Nanobody mutations against a clan AA aspartic protease

The target is a clan AA aspartic protease from the Bacteroidota/Chlorobiota group, possibly a single domain of it: MGLIGRVTADREARIPLRVRLGEGTERDVDAVIDTGFNGVLGLPTRLIEELGFARVGRERMLLANGEFHFARIYRAIVDLEDRACSVRAVEAGEPLAGMGLLWEHELCIQCIDGGQVDLERLS

The starting nanobody, numbered sequentially rather than by an antibody scheme: QVQLQESGGGLVQAGGSLRLSCAASGSDLRFYAVGWYRQAPGKQRELVAVIGARRTKYADSVKGRFTISRDNAKNTVYLQMDSLRPEDTAVYYCNAYQTWSKKDGYWGQGTQVTVSS

Folding the sequences together gives this model.
Amino acid sequence: MGLIGRVTADREARIPLRVRLGEGTERDVDAVIDTGFNGVLGLPTRLIEELGFARVGRERMLLANGEFHFARIYRAIVDLEDRACSVRAVEAGEPLAGMGLLWEHELCIQCIDGGQVDLERLS
Amino acid sequence: QVQLQESGGGLVQAGGSLRLSCAASGSDLRFYAVGWYRQAPGKQRELVAVIGARRTKYADSVKGRFTISRDNAKNTVYLQMDSLRPEDTAVYYCNAYQTWSKKDGYWGQGTQVTVSS
């Protein structure tokens, strides 16, 4: 069965994700779906520091106002359905699920407070 | 914390029908996958049917005879069992789980279904 999330009163579609560094401590996050983000995962600074994710680089990000921002890039493991996936995570203000995470899935959102979010793998 | 209560089991003749109910308290089942499992004496527990947000899946042995459904207003999931056979005899369990996690979810206590020939 697909991953089931929820639309909040703040008009955000959120899905639960399990993130971890390796075989050690894991954390469940309630990630905002952001189809305007072409990466995989965004993680807040506090969580990155708490779990000790390894920094693997940086990227320039073009902001909506036309200015560039440098974002630190980390390696994280996300548990998706029946497998663990090693992914690149950007430092962000809140947990984000981008198009890279959604790739090869069908996303259905009931856009109402308390609506269902359904993320199902294609094929 | 999700608490699940199965009901609707009983004795029925082959070819008959039963409807099982799985009523939940403590959490909203809309945000869980809900499955029916069964266990016959001396056998391992097996999946019968599961309902997610928009999709259902059935074991091959019950396709076309059993229908899983959900009533969100009653926070309840049903298993309609038609054309029952003696081999459907088992204790039927309801399970609610998060689909991305490999951990077991919440289980009910089970309800007995007995199909006589």

Every structure and outcome here reflects a computer prediction of the interface, not an experiment.

1. What does Phe31Trp+Lys57Gly do to the starting design? Predicted affinity decreases sharply. In CDR1, Phe31 lay against target Arg6 and Gln116, while Lys57 in CDR2 rested on target Met1. The variant cannot be placed reliably, so either the larger ring or the lost lysine side chain could be responsible.

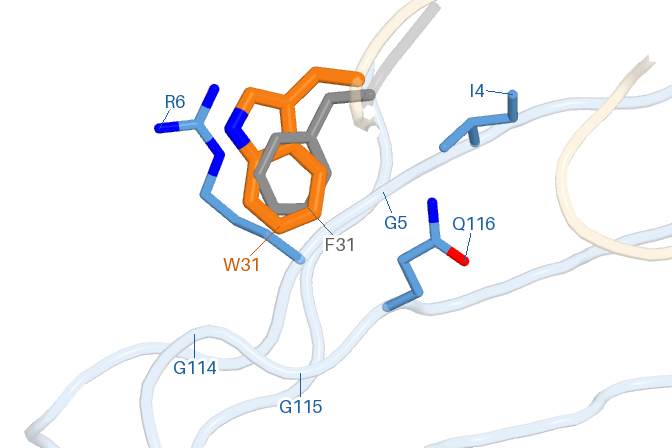
Phe31Trp beside target Ile4, Arg6 and Gln116, with the old side chain gray, the new one orange and target residues blue. Here and below, any dashes link polar atoms that lie close in one sampled model; some don't hold up in repeat predictions, and the text doesn't count them.

2. How does Ala53Gln+Tyr97Arg fare? It ranks far lower, with no dependable binding geometry. Ala53 in CDR2 sat against target Ile4, Gln116 and Asp118, whereas Tyr97 in CDR3 only grazed target Met1. Glutamine may be too long for the alanine's place, but the new charge at 97 could also matter.

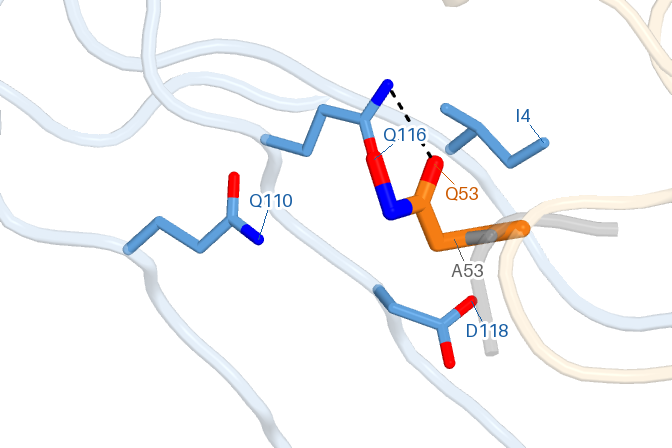
Ala53Gln with target Ile4, Gln110, Gln116 and Asp118.

3. What follows from Thr99Met+Trp100Asp in CDR3? The result is a large predicted loss. Thr99 hydrogen-bonded to the backbone of target Gly2, and Trp100 covered target Leu3, Pro16, Arg18 and Asp28. No trustworthy complex emerges, but methionine lacks the hydroxyl, and aspartate replaces a broad ring with a small charged group.

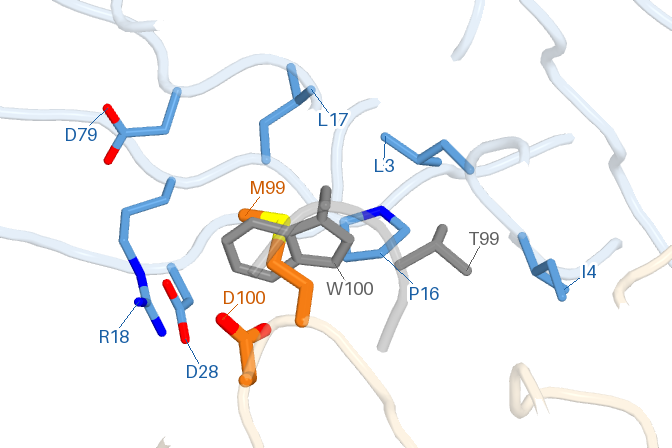
Thr99Met+Trp100Asp laid onto the earlier design's pose, near target Leu3, Pro16, Arg18 and Asp28.

4. What is the effect of Tyr32Leu in CDR1? It is predicted to be tolerated, with no clear gain. Both side chains merely brush target Ile4, suggesting that the ring contributes little. Binder Thr99 gains a hydrogen bond to the target's Ile4 backbone and binder Asp104 a salt bridge with target Arg18, but the starting design remains the running best.

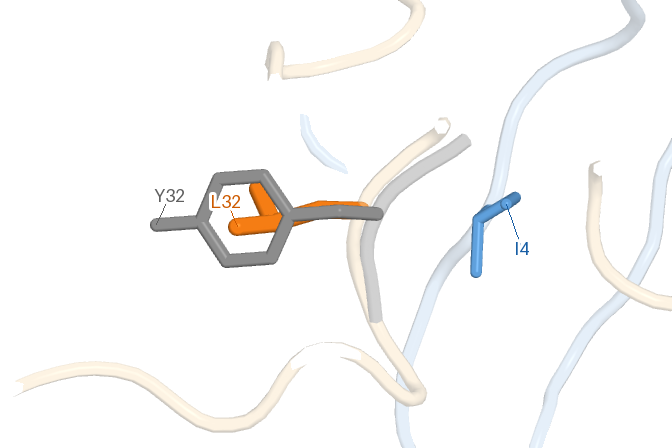
Tyr32Leu next to target Ile4.

5. Where does Thr99Tyr+Ser101Tyr rank? It ranks lower. Tyr99 gives up threonine's contacts with target Met1 and Gly2 for target Pro16, Arg18 and Asp28, hydrogen-bonding to the last. Ser101 hardly reached target Arg18, while Tyr101 meets target Asp79 and forms a backbone hydrogen bond with target Glu81. Binder Trp100 loses target Pro16, so the new contacts may come at the cost of the loop's original fit.

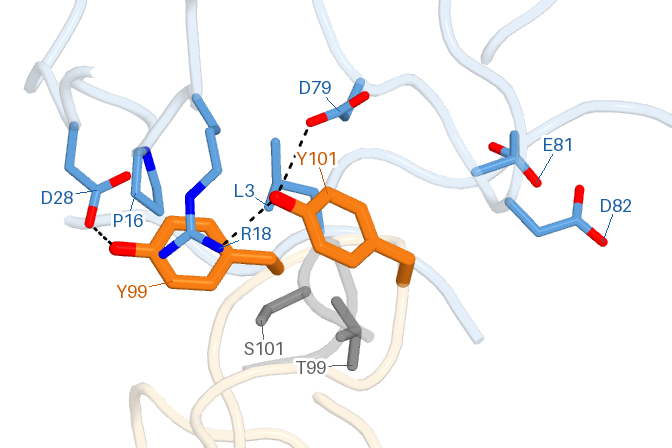
Thr99Tyr+Ser101Tyr among target Pro16, Arg18, Asp28, Asp79 and Glu81.

6. What happens with Arg54Leu+Ser101Arg? Predicted affinity decreases steeply, and the model finds no convincing pose. Arg54 in CDR2 formed salt bridges with target Glu106 and Asp118 and leaned on target Cys108, whereas Ser101 made little contact. Leucine cannot pair with acids, a plausible cause, although this variant cannot separate the two mutations.

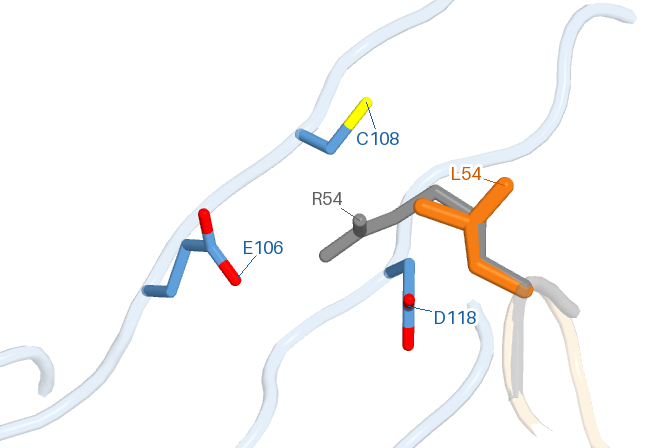
Arg54Leu laid onto the earlier design's pose, by target Glu106, Cys108 and Asp118.

7. How does Trp100Tyr+Lys102Glu compare? It ranks about level and is not kept. Tyr100 retains tryptophan's contact with target Leu3 but trades target Pro16, Arg18 and Asp28 for Met1, Gly2, Leu80 and Glu81. Neither residue at 102 holds a steady contact. Binder Asp104 pairs with target Arg18 while Thr99 loses its hydrogen bond to target Gly2, so gains and losses may cancel.

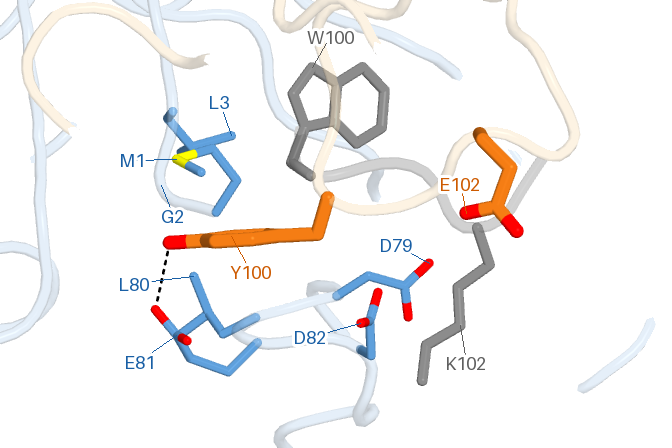
Trp100Tyr+Lys102Glu with target Met1, Gly2, Leu3, Leu80 and Glu81.

8. What comes of Ala33Asn+Trp100Tyr? Predicted affinity increases, and this variant becomes the running best. In CDR1, Asn33 keeps alanine's contact with target Met1 and adds a hydrogen bond to the backbone of target Gly2. Tyr100 stays on target Leu3, Pro16 and Arg18, though it leaves Asp28. Elsewhere, binder Arg54 and Asp104 gain salt bridges with target Glu120 and Arg18 respectively, and binder Arg55 loses one with target Glu106. The amide may help secure the start of the target chain, but neither mutation is tested alone.

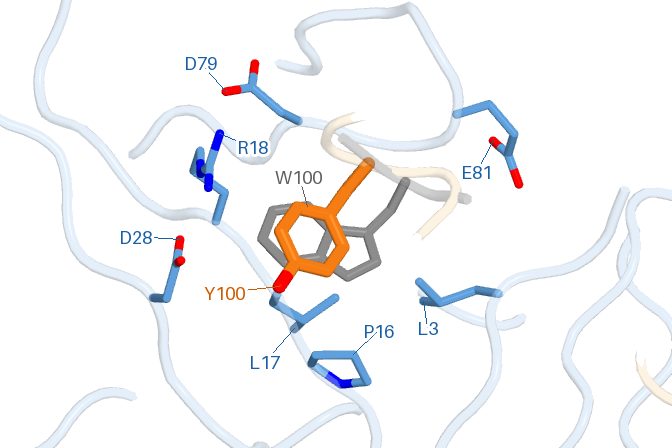
Trp100Tyr near target Leu3, Pro16, Arg18 and Asp28.

9. What does Phe31Leu+Lys102Thr do on this background? It is predicted to be very damaging. In the running best, Phe31 lies across target Ile4, Arg6 and Gln116, and Lys102 forms a salt bridge with target Asp82. Leu31 only skims Ile4, and Thr102 has no lasting partner. Binder Tyr100 also slips from target Pro16 and Arg18 toward Leu80 and Glu81, so the loss may have several sources.

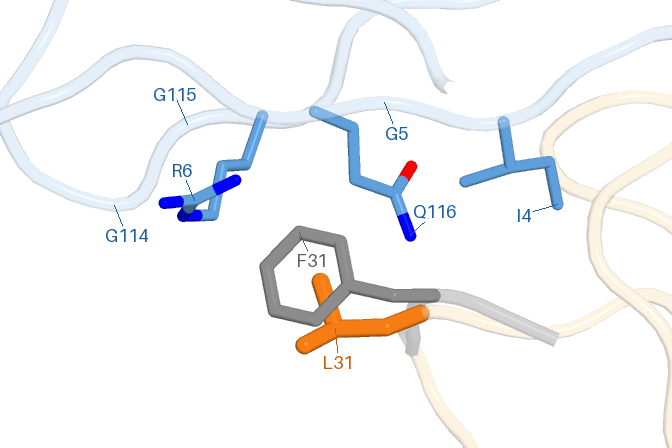
Phe31Leu against target Ile4, Arg6 and Gln116.

10. How is Thr99Asn+Tyr100Met judged? It brings a predicted loss. Asn99 exchanges threonine's hydrogen bond to target Gly2 for bonds to the backbone of target Pro16, Asp79 and Glu81. Met100 leaves the ring's site on target Leu3, Pro16 and Arg18 for Glu81 and Asp82. Extra hydrogen bonds apparently do not compensate for moving the loop off its earlier partners.

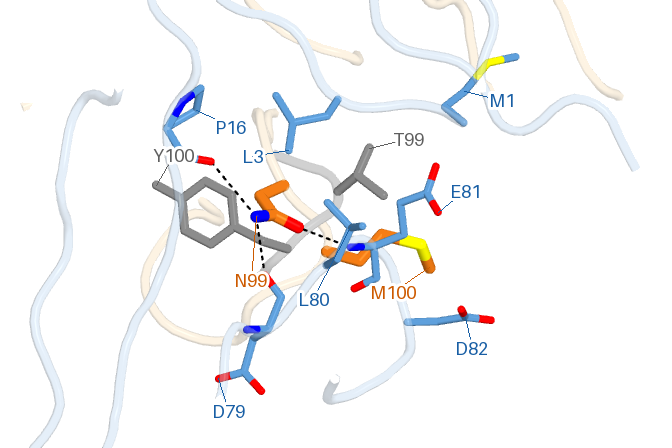
Thr99Asn+Tyr100Met with target Leu3, Pro16, Asp79, Glu81 and Asp82.

11. What is the outcome of Asn33Pro? The variant ranks much lower. Pro33 touches target Ile4 but loses both the contact with target Met1 and the hydrogen bond to Gly2, and binder Arg55 loses its salt bridge with target Glu120. Proline cannot donate a hydrogen bond, and its rigid ring may also distort CDR1.

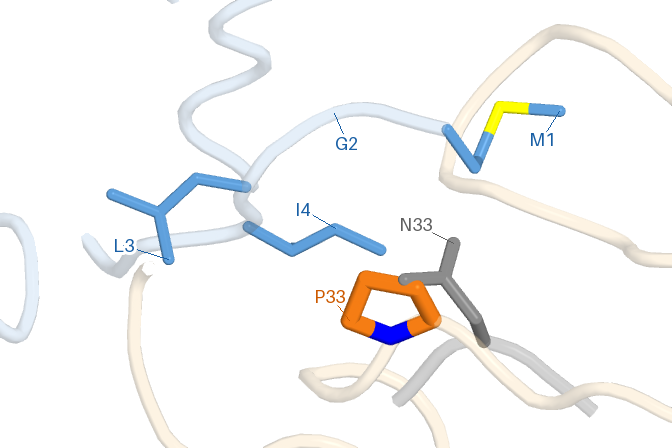
Asn33Pro beside target Met1, Gly2 and Ile4.

12. And what of Asn33Gln? Predicted affinity decreases. Gln33 preserves the contact with target Met1 and the bond to Gly2, and also reaches target Ile4. In CDR2, Arg54 loses its salt bridge with target Glu120 as Arg55 regains one with target Glu106. These contacts do not clearly explain the drop, though the longer side chain may fit less comfortably.

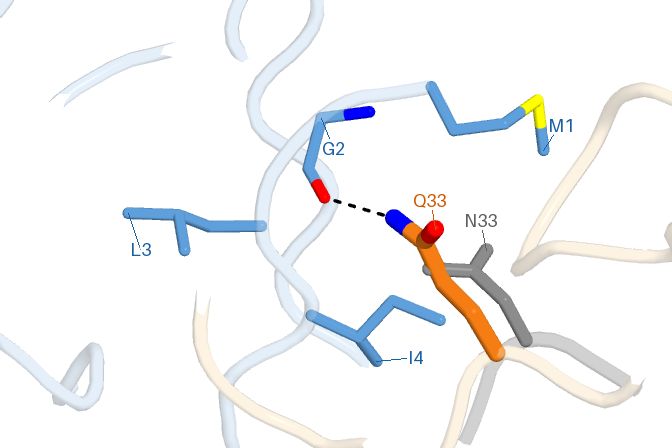
Asn33Gln beside target Met1, Gly2 and Ile4.

13. Where does Phe31Leu+Tyr97Ile land? It falls far below the running best. Leu31 again loses the ring's contacts with target Arg6 and Gln116 and scarcely meets Ile4, while Ile97 gives up only a faint touch on target Met1. Both variants with Leu31 fare badly, which points toward a need for phenylalanine's flat face, although each carries a second mutation.

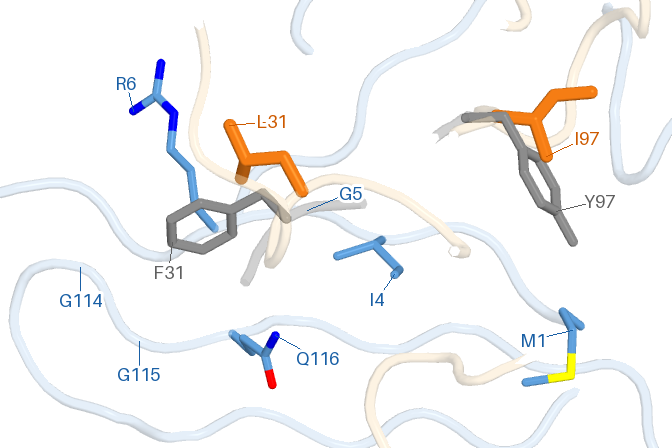
Phe31Leu+Tyr97Ile with target Met1, Ile4, Arg6 and Gln116.

14. What does Ser101Arg do alone? It is predicted to be advantageous and joins the running best. Serine barely reached target Arg18, whereas Arg101 lies against it despite their like charges. Binder Tyr100 gains target Leu17 and Asp28 and lets go of Leu3. Arginines can stack their flat ends, especially with acids nearby, which may explain the gain. This also casts suspicion on Arg54Leu in variant 6, although the background differs.

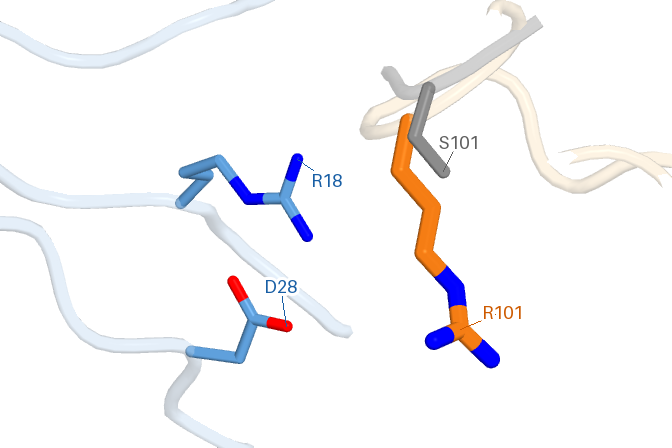
Ser101Arg near target Arg18 and Asp28.

15. How does Thr56Ala in CDR2 perform? Predicted affinity is essentially unchanged, and the running best keeps threonine. Thr56 only grazed target Met1 and Ala56 has no steady contact, so this side chain seems to matter little.

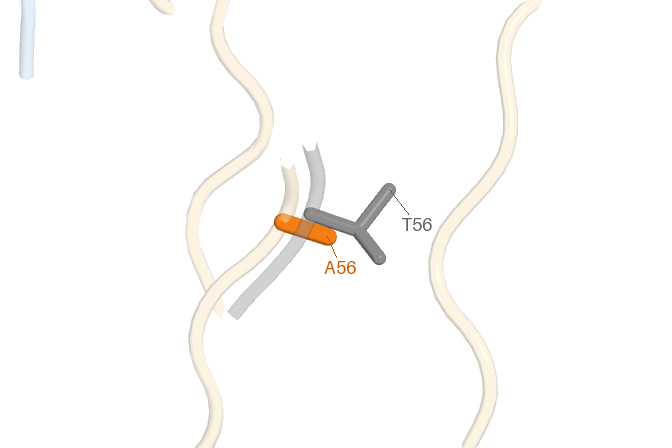
Thr56Ala, with no target residue close enough to be drawn.

16. What results from Thr99Ser+Lys102Pro? There is a predicted gain, and both mutations are carried forward. Ser99 keeps the hydrogen bonds that threonine makes in the running best to the backbone of target Met1 and Gly2, and still touches Leu3, but no longer Glu81. Pro102, like the lysine by now, only brushes target Asp82. Binder Tyr100 recovers target Leu3, and Phe31 adds target Gly5. A smaller residue at 99 or a stiffer loop may improve the fit, but the credit cannot be divided.

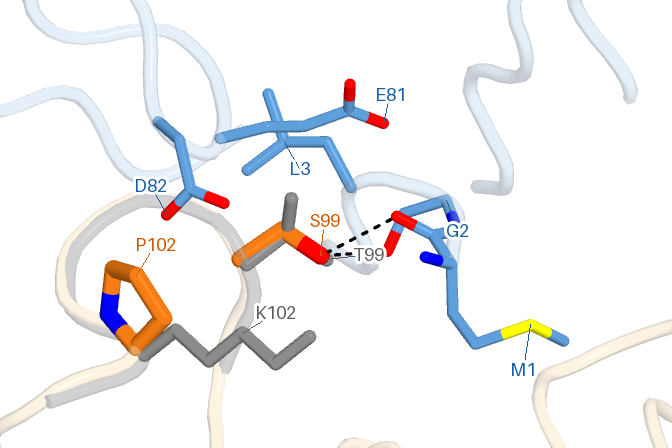
Thr99Ser+Lys102Pro with target Met1, Gly2, Leu3, Glu81 and Asp82.

17. What happens under Ser99Thr+Arg101Ser? The variant ranks far lower. Thr99 stays on target Leu3 but lacks serine's bonds to Met1 and Gly2, and Ser101 loses arginine's contact with target Arg18. Binder Phe31 comes off target Ile4 and Gly5, and Tyr100 off target Pro16. Threonine made those bonds before Pro102 arrived, so its fit probably depends on the rest of the loop.

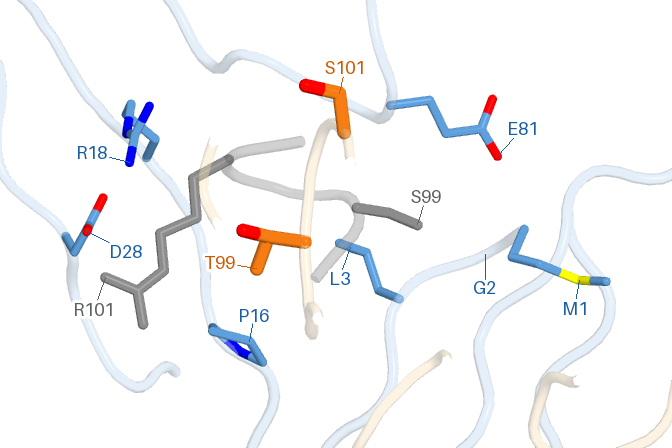
Ser99Thr+Arg101Ser with target Met1, Gly2, Leu3 and Arg18.

18. What is predicted for Arg55Tyr+Ser99Tyr? Predicted affinity decreases greatly. Tyr55 still touches target Glu120 but cannot form arginine's salt bridge. Tyr99 abandons target Met1, Gly2 and Leu3 for Pro16, Leu17, Arg18 and Asp28, while binder Tyr100 loses Pro16 and Leu17. As in variant 5, a ring at 99 seems to compete for its neighbor's site, though the lost charge may contribute too.

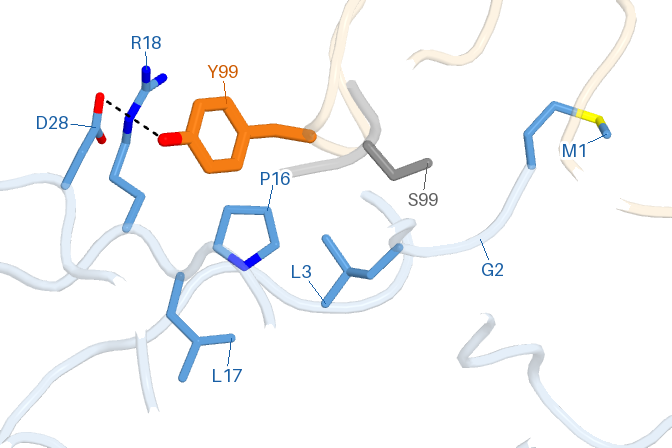
Ser99Tyr among target Met1, Gly2, Pro16, Leu17, Arg18 and Asp28.

The best design overall is variant 16, which ranks far above the start and has a confidently predicted interface. It carries Ala33Asn+Thr99Ser+Trp100Tyr+Ser101Arg+Lys102Pro: QVQLQESGGGLVQAGGSLRLSCAASGSDLRFYNVGWYRQAPGKQRELVAVIGARRTKYADSVKGRFTISRDNAKNTVYLQMDSLRPEDTAVYYCNAYQSYRPKDGYWGQGTQVTVSS

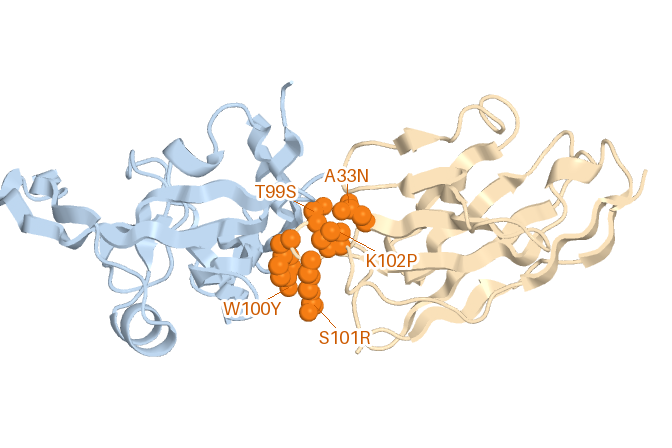
The whole final complex, with the target pale blue, the binder pale orange and side chains that differ from the start as orange spheres.

What does this target want from a binder? At target Met1 and Gly2, the predictions favor short polar side chains that hydrogen-bond to the backbone, namely Asn33 and Ser99, with binder Val50 resting on Met1. Along target Ile4, Gly5, Arg6 and Gln116 they favor the ring of Phe31, with a small Ala53 nearby and binder Arg30 hydrogen-bonding to target Gly114 and Gln116.

The target's acidic strand residues Glu106, Asp118 and Glu120 appear to want the positive charges of Arg54 and Arg55. Over target Leu3, Pro16, Leu17 and Asp28, the predictions favor an aromatic residue at binder position 100, while target Arg18 takes Arg101 alongside it and Asp104 as a salt-bridge partner. Binder positions 32 and 56 look more forgiving.

The predictions argue against proline or glutamine at 33. With less certainty, since the mutations came in pairs, they also disfavor replacing Phe31, enlarging 53 or 99, removing the ring at 100 and neutralizing 54 or 55. Added contacts alone are a poor guide, particularly when they draw CDR3 away from its existing partners.